# Side-chain swaps in an antibody against rare lipoprotein A

The target is rare lipoprotein A from Enterobacterales, possibly a single domain of it, and the binder is an antibody Fv.

Target sequence: MSAPAAAASGRFVVQVGAVSDQTRAQQYQQRLSQQFSVPGRVIQNGAVWRIQLGPFASKAEASALQQRLQTEAQLQSFIASAQ

Starting design: VH: EVQLQQSGPELVQPGASVKISCKTSGYTFTGDIMHWVKQSHGKSLEWIGGINPDDDETSYKQSFKDKATLTVDKSSSTAYMELNSLTSEDSAVYYCATGWVHYWGQGTLVTVSA VL: DILLTQSPAILSVSPGERVSFSCRASQSIGIGLHWFQQRINGSPRLLIEYADKRHSGIPSRFSGSGSGTDFTLTINSVESEDIADYYCQQPAGLRGTFGSGTKLEIK

This is the structural model for those sequences.
Amino acid sequence: MSAPAAAASGRFVVQVGAVSDQTRAQQYQQRLSQQFSVPGRVIQNGAVWRIQLGPFASKAEASALQQRLQTEAQLQSFIASAQ
Amino acid sequence: EVQLQQSGPELVQPGASVKISCKTSGYTFTGDIMHWVKQSHGKSLEWIGGINPDDDETSYKQSFKDKATLTVDKSSSTAYMELNSLTSEDSAVYYCATGWVHYWGQGTLVTVSA
Amino acid sequence: DILLTQSPAILSVSPGERVSFSCRASQSIGIGLHWFQQRINGSPRLLIEYADKRHSGIPSRFSGSGSGTDFTLTINSVESEDIADYYCQQPAGLRGTFGSGTKLEIK
Repeated sequence: MSAPAAAASGRFVVQVGAVSDQTRAQQYQQRLSQQFSVPGRVIQNGAVWRIQLGPFASKAEASALQQRLQTEAQLQSFIASAQ
Repeated sequence: EVQLQQSGPELVQPGASVKISCKTSGYTFTGDIMHWVKQSHGKSLEWIGGINPDDDETSYKQSFKDKATLTVDKSSSTAYMELNSLTSEDSAVYYCATGWVHYWGQGTLVTVSA
Repeated sequence: DILLTQSPAILSVSPGERVSFSCRASQSIGIGLHWFQQRINGSPRLLIEYADKRHSGIPSRFSGSGSGTDFTLTINSVESEDIADYYCQQPAGLRGTFGSGTKLEIK
């Protein structure tokens, strides 16, 4: 475990979408993880499942993926803290 | 259930400012971007900007960079949009939307009268 | 930012007819396109997410198709309650893009 303060705020994910169906969200996440060679997960927020790639140790690493998503797939995303 | 409750209609004079609120419940406020959308009477939906409540990062459509200011209050799960230097062209319904635009507020009518 | 171009601007049909709405993206966006309905004096309502998945509670007469740059919303038998404006939208990260809209009228 890293230091408590760093662990709580030191990890980043790239959120690439939200889908109202869990199975479809998992399929989309798996496809993106394979395409971009990064791990990912789906996590519920309200009635939608957020599609996240990562986690990354730094915001710079997350930003690099975000750029690849935009240039290679025309996908918008945003960076969030892993919670 | 997810709810986005916007503040009530505003009737304002040219040159004034207005601050619209969007109070949220039923989801994790910091988990998604809050977007703001303008719709003039009889016109299309127009994206104004978005704010990430987790880190306050904002992005604006170029035409709104000097018009709109987006903020959030995490403690009350409320997003705000301030419109400054109002003119008649700012008269519109303004919406907040989140959850990758799955959820929308009811809209706030702003009327700028001479 | 991409452009979403909807056509036609106005569709006029009789009840029970099949109608199709077109949305074209200026660049390929894969399946990353939503469709919304907005009735007079209402907020936009999500109909179709990610090109072809009906949102919960949306009648089966609505369907979506397409990928890449060309997308279609179809109502297979129009009902009077379907009078509305219809928008396509790229699912947004920090920035959003809406299509120009298509107005559906009933003759």

All structures and binding effects here are computed estimates, untested by experiment. Numbering is sequential along each chain. Binder residues are marked VH or VL, and unmarked residues belong to the target.

At the start, VH W100 lies across the strand from Q15 to A18 and against F78. VH D32 hydrogen-bonds to Q15 and N45, while VL reaches S20, Y28, Q74 and Q76. Salt bridges join VH D55 to K59 and VL D52 to R24. Each candidate is compared with the parent sequence, the best design so far.

## H to W at VH position 102, Q to S at VL position 90

Tell me plainly, do these swaps help or harm binding?

Result: They are predicted to harm it greatly, so the parent sequence stays. VH H102 rests on V48, and VL Q90 hydrogen-bonds to Q76 and the Q74 backbone. The candidate cannot be docked reliably, so neither swap can be singled out.

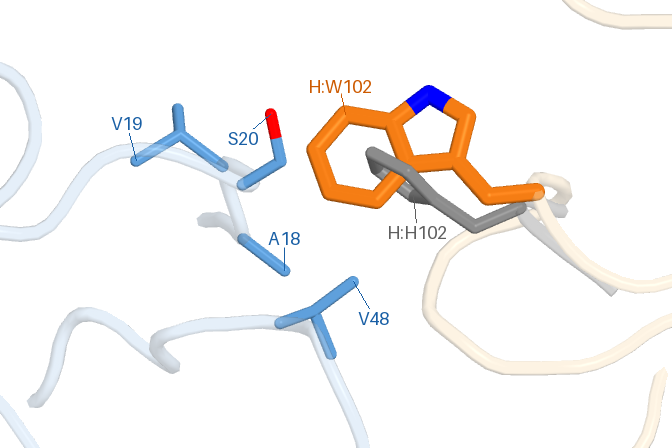
H to W at VH position 102 near A18, V19, S20 and V48, with the old side chain gray, the new one orange and target residues blue. Only one of the repeated predictions is pictured each time, with dashes for its possible hydrogen bonds; the text goes by what most predictions agree on, which may be fewer bonds.

## L to K at VL position 94

Could you tell me whether this swap improves affinity?

Result: Yes, predicted affinity improves, and the swap is kept. In CDR-L3, leucine only grazes Q76 and S77, whereas lysine's backbone hydrogen-bonds to Q76. The side chain does not make that bond, so this polar loop may simply accommodate a polar neighbor better.

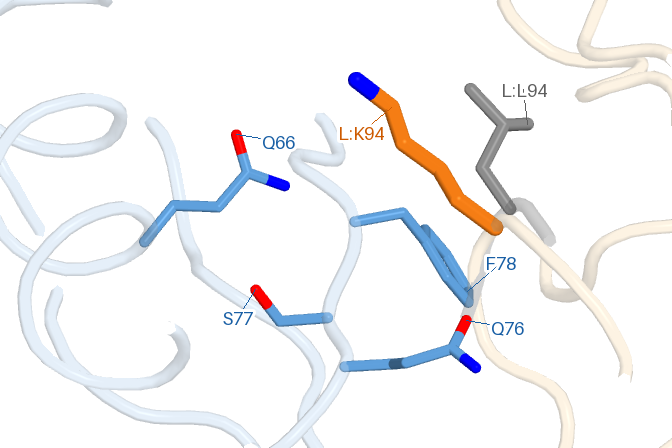
L to K at VL position 94, with Q66, Q76, S77 and F78.

## G to S at VH position 26, R to K at VL position 95

Do these swaps damage the interface?

Result: No, modeled binding holds, and the parent sequence stays. VH position 26 skims G46 either way. VL K95 keeps arginine's backbone bond to Q76, while CDR-H1 rearranges its bonds to N45 and R50.

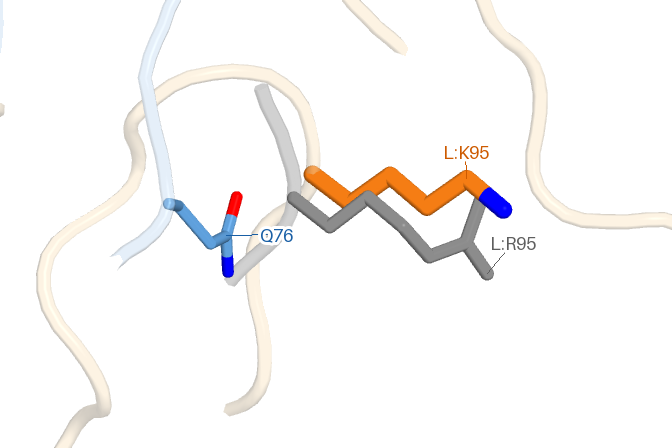
R to K at VL position 95, with Q76.

## I to F at VL position 29, K to Y at VL position 53

What is their effect on binding?

Result: Positive, as predicted by the modeling, and both are kept. VL F29 presses on Q74, which isoleucine hardly reaches, and VL G30 gains a backbone bond to A73. VL Y53 lies against D21 and R24 as lysine does, but without a positive charge beside R24. Either swap could be responsible.

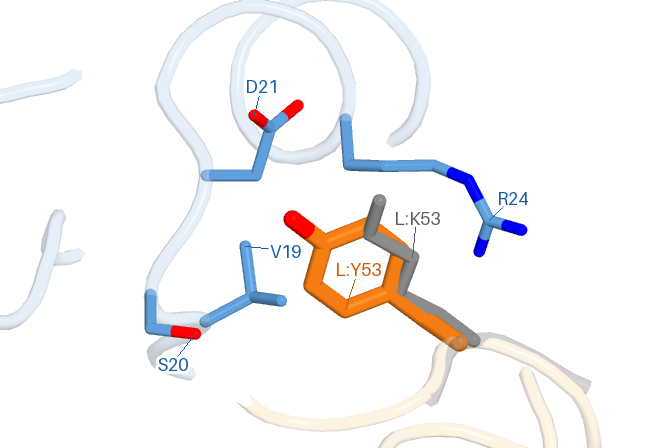
K to Y at VL position 53, with V19, S20, D21 and R24.

## G to S at VH position 31, K to N at VL position 94

Could this pair boost binding?

Result: No, predicted binding stays level, and neither is kept. VH position 31 trades a backbone bond to R50 for a bond to N45. VL N94 loses the bond to Q76, but VL G93 gains one, possibly compensating.

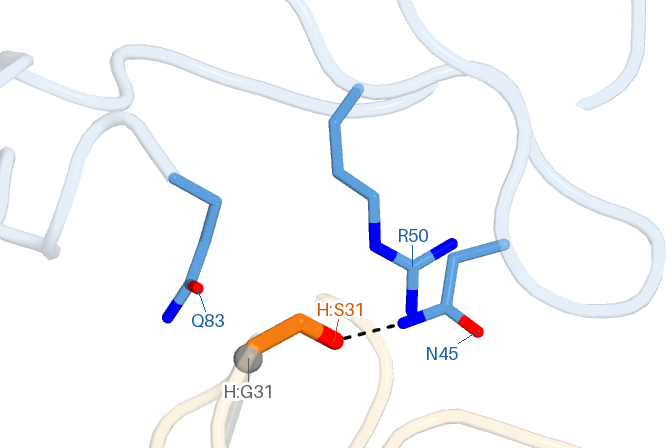
G to S at VH position 31, with N45, R50 and Q83.

## G to L at VH position 99

Plainly, does this swap help or harm?

Result: Neither, really, in the prediction, so the parent sequence stays. In CDR-H3, glycine only brushes A18, while leucine nestles against N45 and V48. The added contact brings no clear gain.

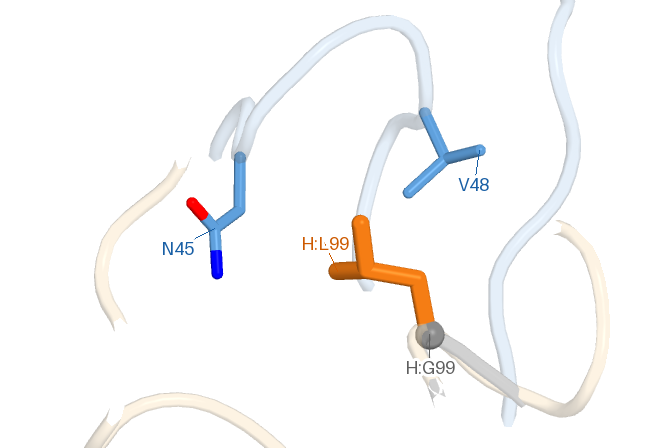
G to L at VH position 99, with N45 and V48.

## D to S at VH position 32, Q to Y at VL position 90

Would you tell me whether these swaps improve affinity?

Result: No, predicted affinity drops, and both are discarded. The shorter VH S32 loses aspartate's bonds to Q15 and N45. VL Y90 bonds to the Q74 backbone and leans on Q76 instead of bonding to it. Lost polar contacts may explain the drop, but the swaps cannot be separated.

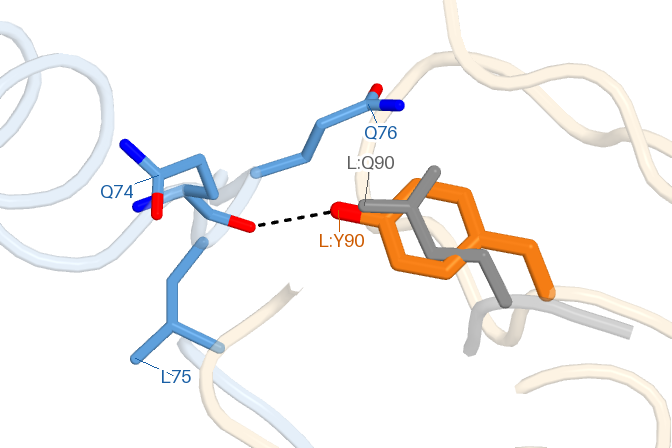
Q to Y at VL position 90, with Q74, L75 and Q76.

## F to I at VL position 29, H to A at VL position 55

Does this pair damage the interface?

Result: Yes, modeled binding suffers, so the parent sequence stands. VL I29 largely gives up the contact with Q74, and the neighboring bond to A73 disappears. VL A55 cannot make histidine's hydrogen bond to S20. Either loss may matter.

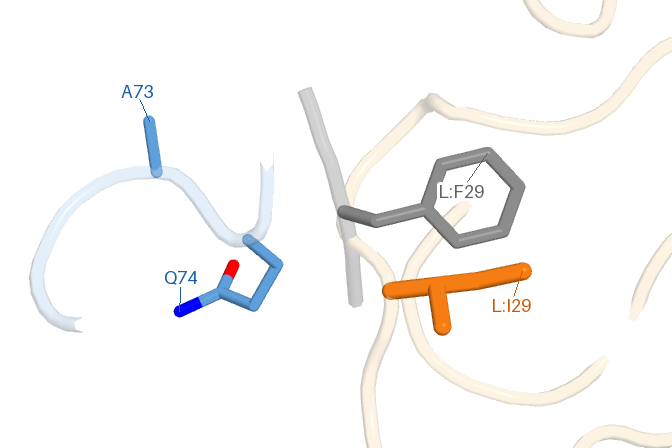
F to I at VL position 29, with A73 and Q74.

## I to L at VL position 31, K to R at VL position 94

How do these swaps affect binding?

Result: Neutral is the prediction, and neither is kept. VL L31 retains contact with Y28 and adds L75. VL R94 keeps the backbone bond to Q76 and lies along S77 and F78. Both preserve the side chain's character, which may explain the tolerance.

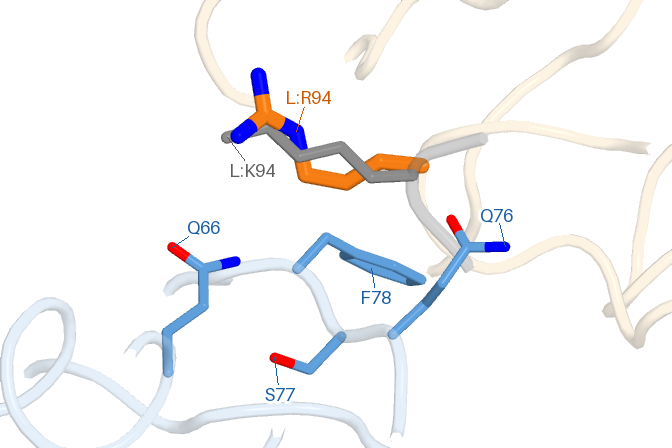
K to R at VL position 94, with Q66, Q76, S77 and F78.

## D to N at VH position 32

Could this swap strengthen binding?

Result: No, computed binding stays level, and the parent sequence remains. The uncharged asparagine loses the bonds to Q15 and N45, and VH G31 loses its bond to R50. The contacts do not explain why this costs so little.

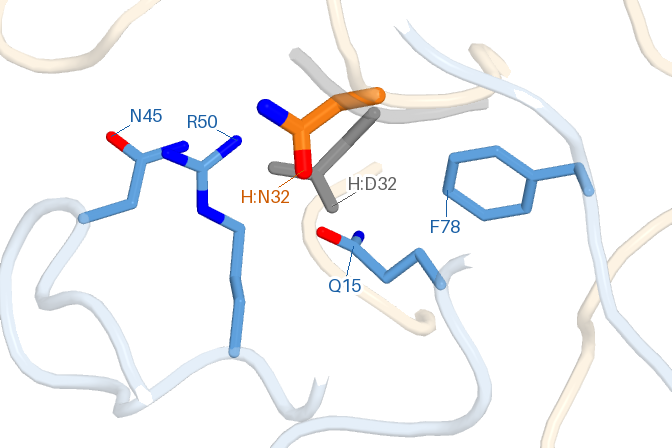
D to N at VH position 32, with Q15, N45, R50 and F78.

## D to N at VH position 32, G to L at VH position 99

Tell me plainly, does combining these help or harm?

Result: It is predicted to help, and both carry forward. VH N32 bonds to Q15, VH T28 takes over bonding to N45, and VH L99 settles against N45, V48 and R50. Neither swap helps alone, which suggests that they cooperate, perhaps because leucine fits better beside an uncharged amide.

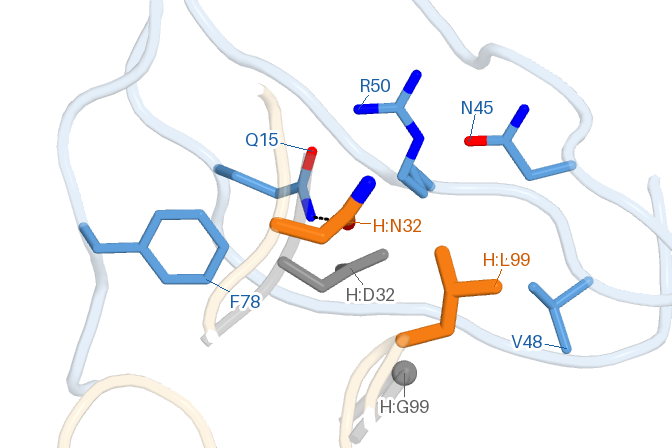
D to N at VH position 32 and G to L at VH position 99, with Q15, N45, V48, R50 and F78.

## G to D at VH position 31

Can you tell me whether this swap improves affinity?

Result: No, predicted affinity is steady, so it is not kept. Unlike the loosely touching glycine, aspartate forms a salt bridge with R50 and a backbone bond to Q15. However, VH T28 loses its bond to N45 and VH L99 leaves V48, perhaps cancelling the gain.

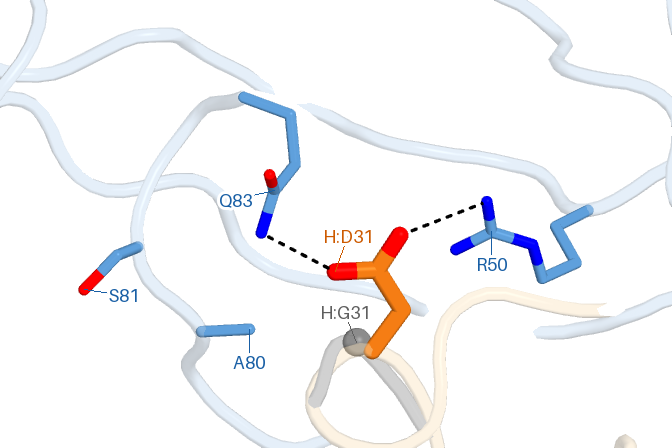
G to D at VH position 31, with R50, A80, S81 and Q83.

## I to L at VL position 31, Y to N at VL position 53

Would these swaps damage the interface?

Result: No, binding is expected to hold, and the parent sequence stays. VL L31 meets Y28 and L75 just as isoleucine does. VL N53 keeps contact with R24 but loses tyrosine's packing and hydrogen bond with D21, which appear dispensable.

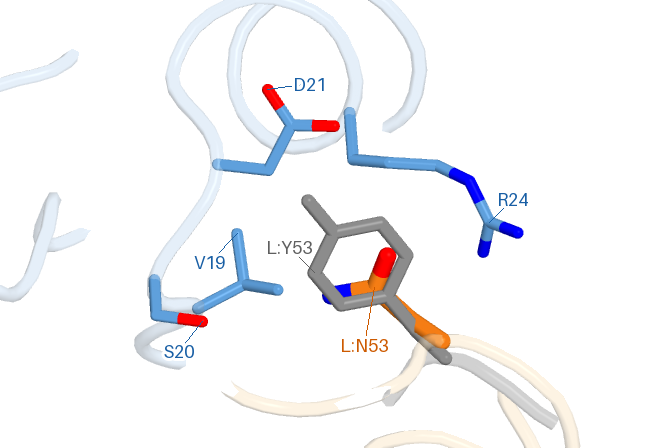
Y to N at VL position 53, with V19, S20, D21 and R24.

## G to H at VL position 30, Y to M at VL position 53

What is this pair's effect?

Result: Neutral in the modeling, so neither carries forward. VL H30 exchanges glycine's backbone bond to Q74 for a bond to Q35 and contact with A73. VL M53 lies against V19, D21 and R24 without tyrosine's hydrogen bond, again suggesting that a ring is optional.

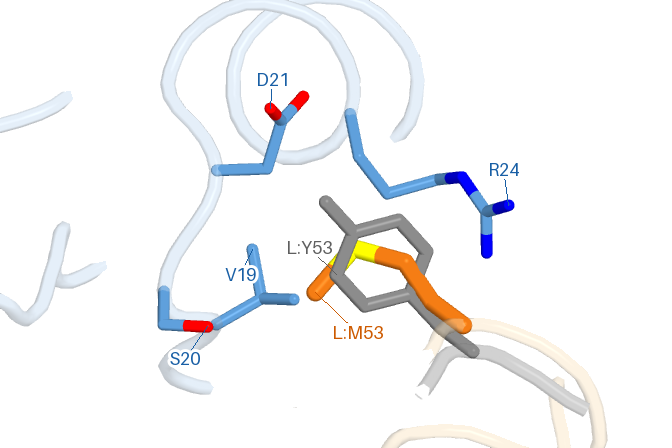
Y to M at VL position 53, with V19, S20, D21 and R24.

## L to G at VH position 99, K to L at VL position 94

Could these reversions boost binding?

Result: No, predicted binding falls sharply, and both are discarded. VH G99 gives up the packing against N45, V48 and R50, and VH N32 loses its bond to Q15. VL L94 loses the bond to Q76 and most contact with F78. Each swap probably contributes, in unknown proportion.

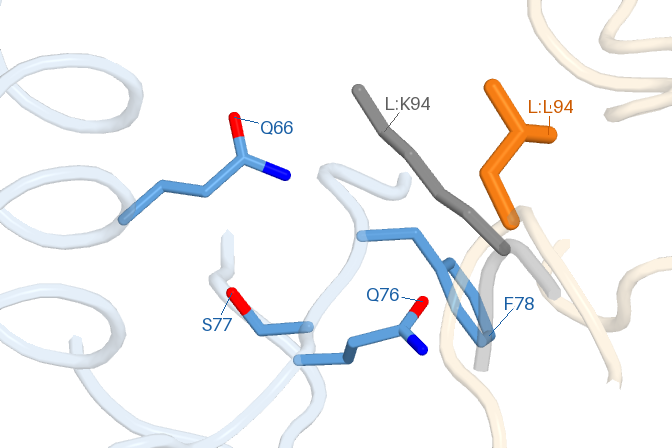
K to L at VL position 94, with Q66, Q76, S77 and F78.

## Y to W at VL position 50

Plainly, does this swap help or harm binding?

Result: Neither, according to the prediction, so the parent sequence stands. In CDR-L2, tryptophan keeps the packing on V19 and Y28 and reaches I51, but loses tyrosine's bond to the A18 backbone. The two effects may balance.

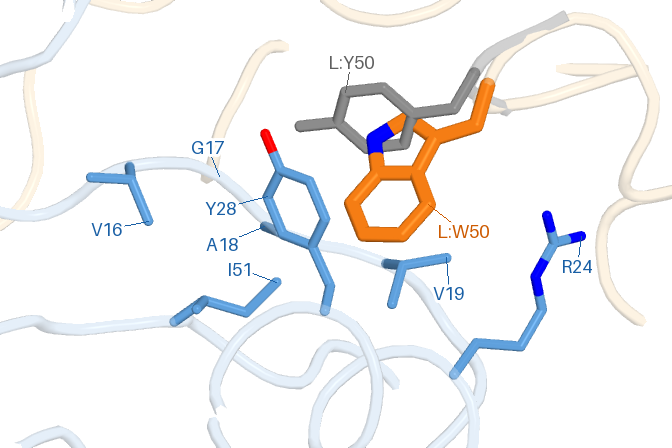
Y to W at VL position 50, with V16, G17, A18, V19, R24, Y28 and I51.

## The overall best design

Final sequence: VH: EVQLQQSGPELVQPGASVKISCKTSGYTFTGNIMHWVKQSHGKSLEWIGGINPDDDETSYKQSFKDKATLTVDKSSSTAYMELNSLTSEDSAVYYCATLWVHYWGQGTLVTVSA VL: DILLTQSPAILSVSPGERVSFSCRASQSFGIGLHWFQQRINGSPRLLIEYADYRHSGIPSRFSGSGSGTDFTLTINSVESEDIADYYCQQPAGKRGTFGSGTKLEIK

This design carries VH N32 and L99 with VL F29, Y53 and K94. It is predicted to bind far better than the start, with a confidently modeled interface.

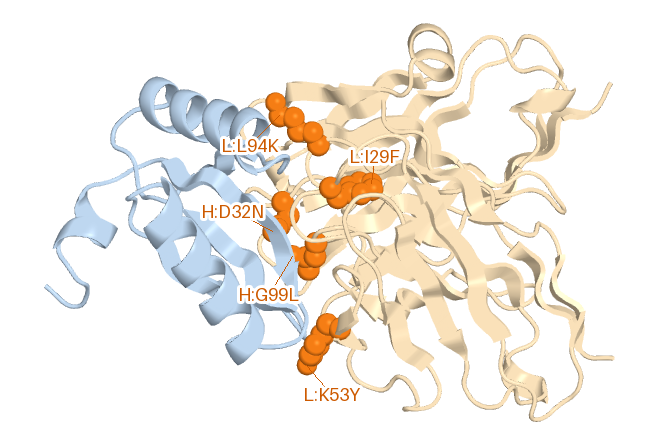
The final complex, with the target pale blue, the binder pale orange and the side chains that differ from the start as orange spheres.

## What does this target want from a binder?

The predictions favor an interface built around aromatic VH W100 on Q15 to A18 and F78, with acidic VH D55 and VL D52 facing K59 and R24, although these positions are never varied. They favor leucine at VH position 99 paired with asparagine at VH position 32, covering V48 and bonding to Q15.

Near Q76, VL position 94 appears to prefer a polar side chain such as lysine or arginine. VL F29 and Y53 help as a pair, though the latter tolerates other uncharged residues. An aromatic at VL position 50 suits V19 and Y28.

The predictions argue against leucine at VL position 94, and against shrinking VL F29 and H55 together. They also counsel caution with VH H102 and VL Q90, whose replacements fare poorly but are only tried in pairs. An extra contact or salt bridge alone does not ensure better predicted binding.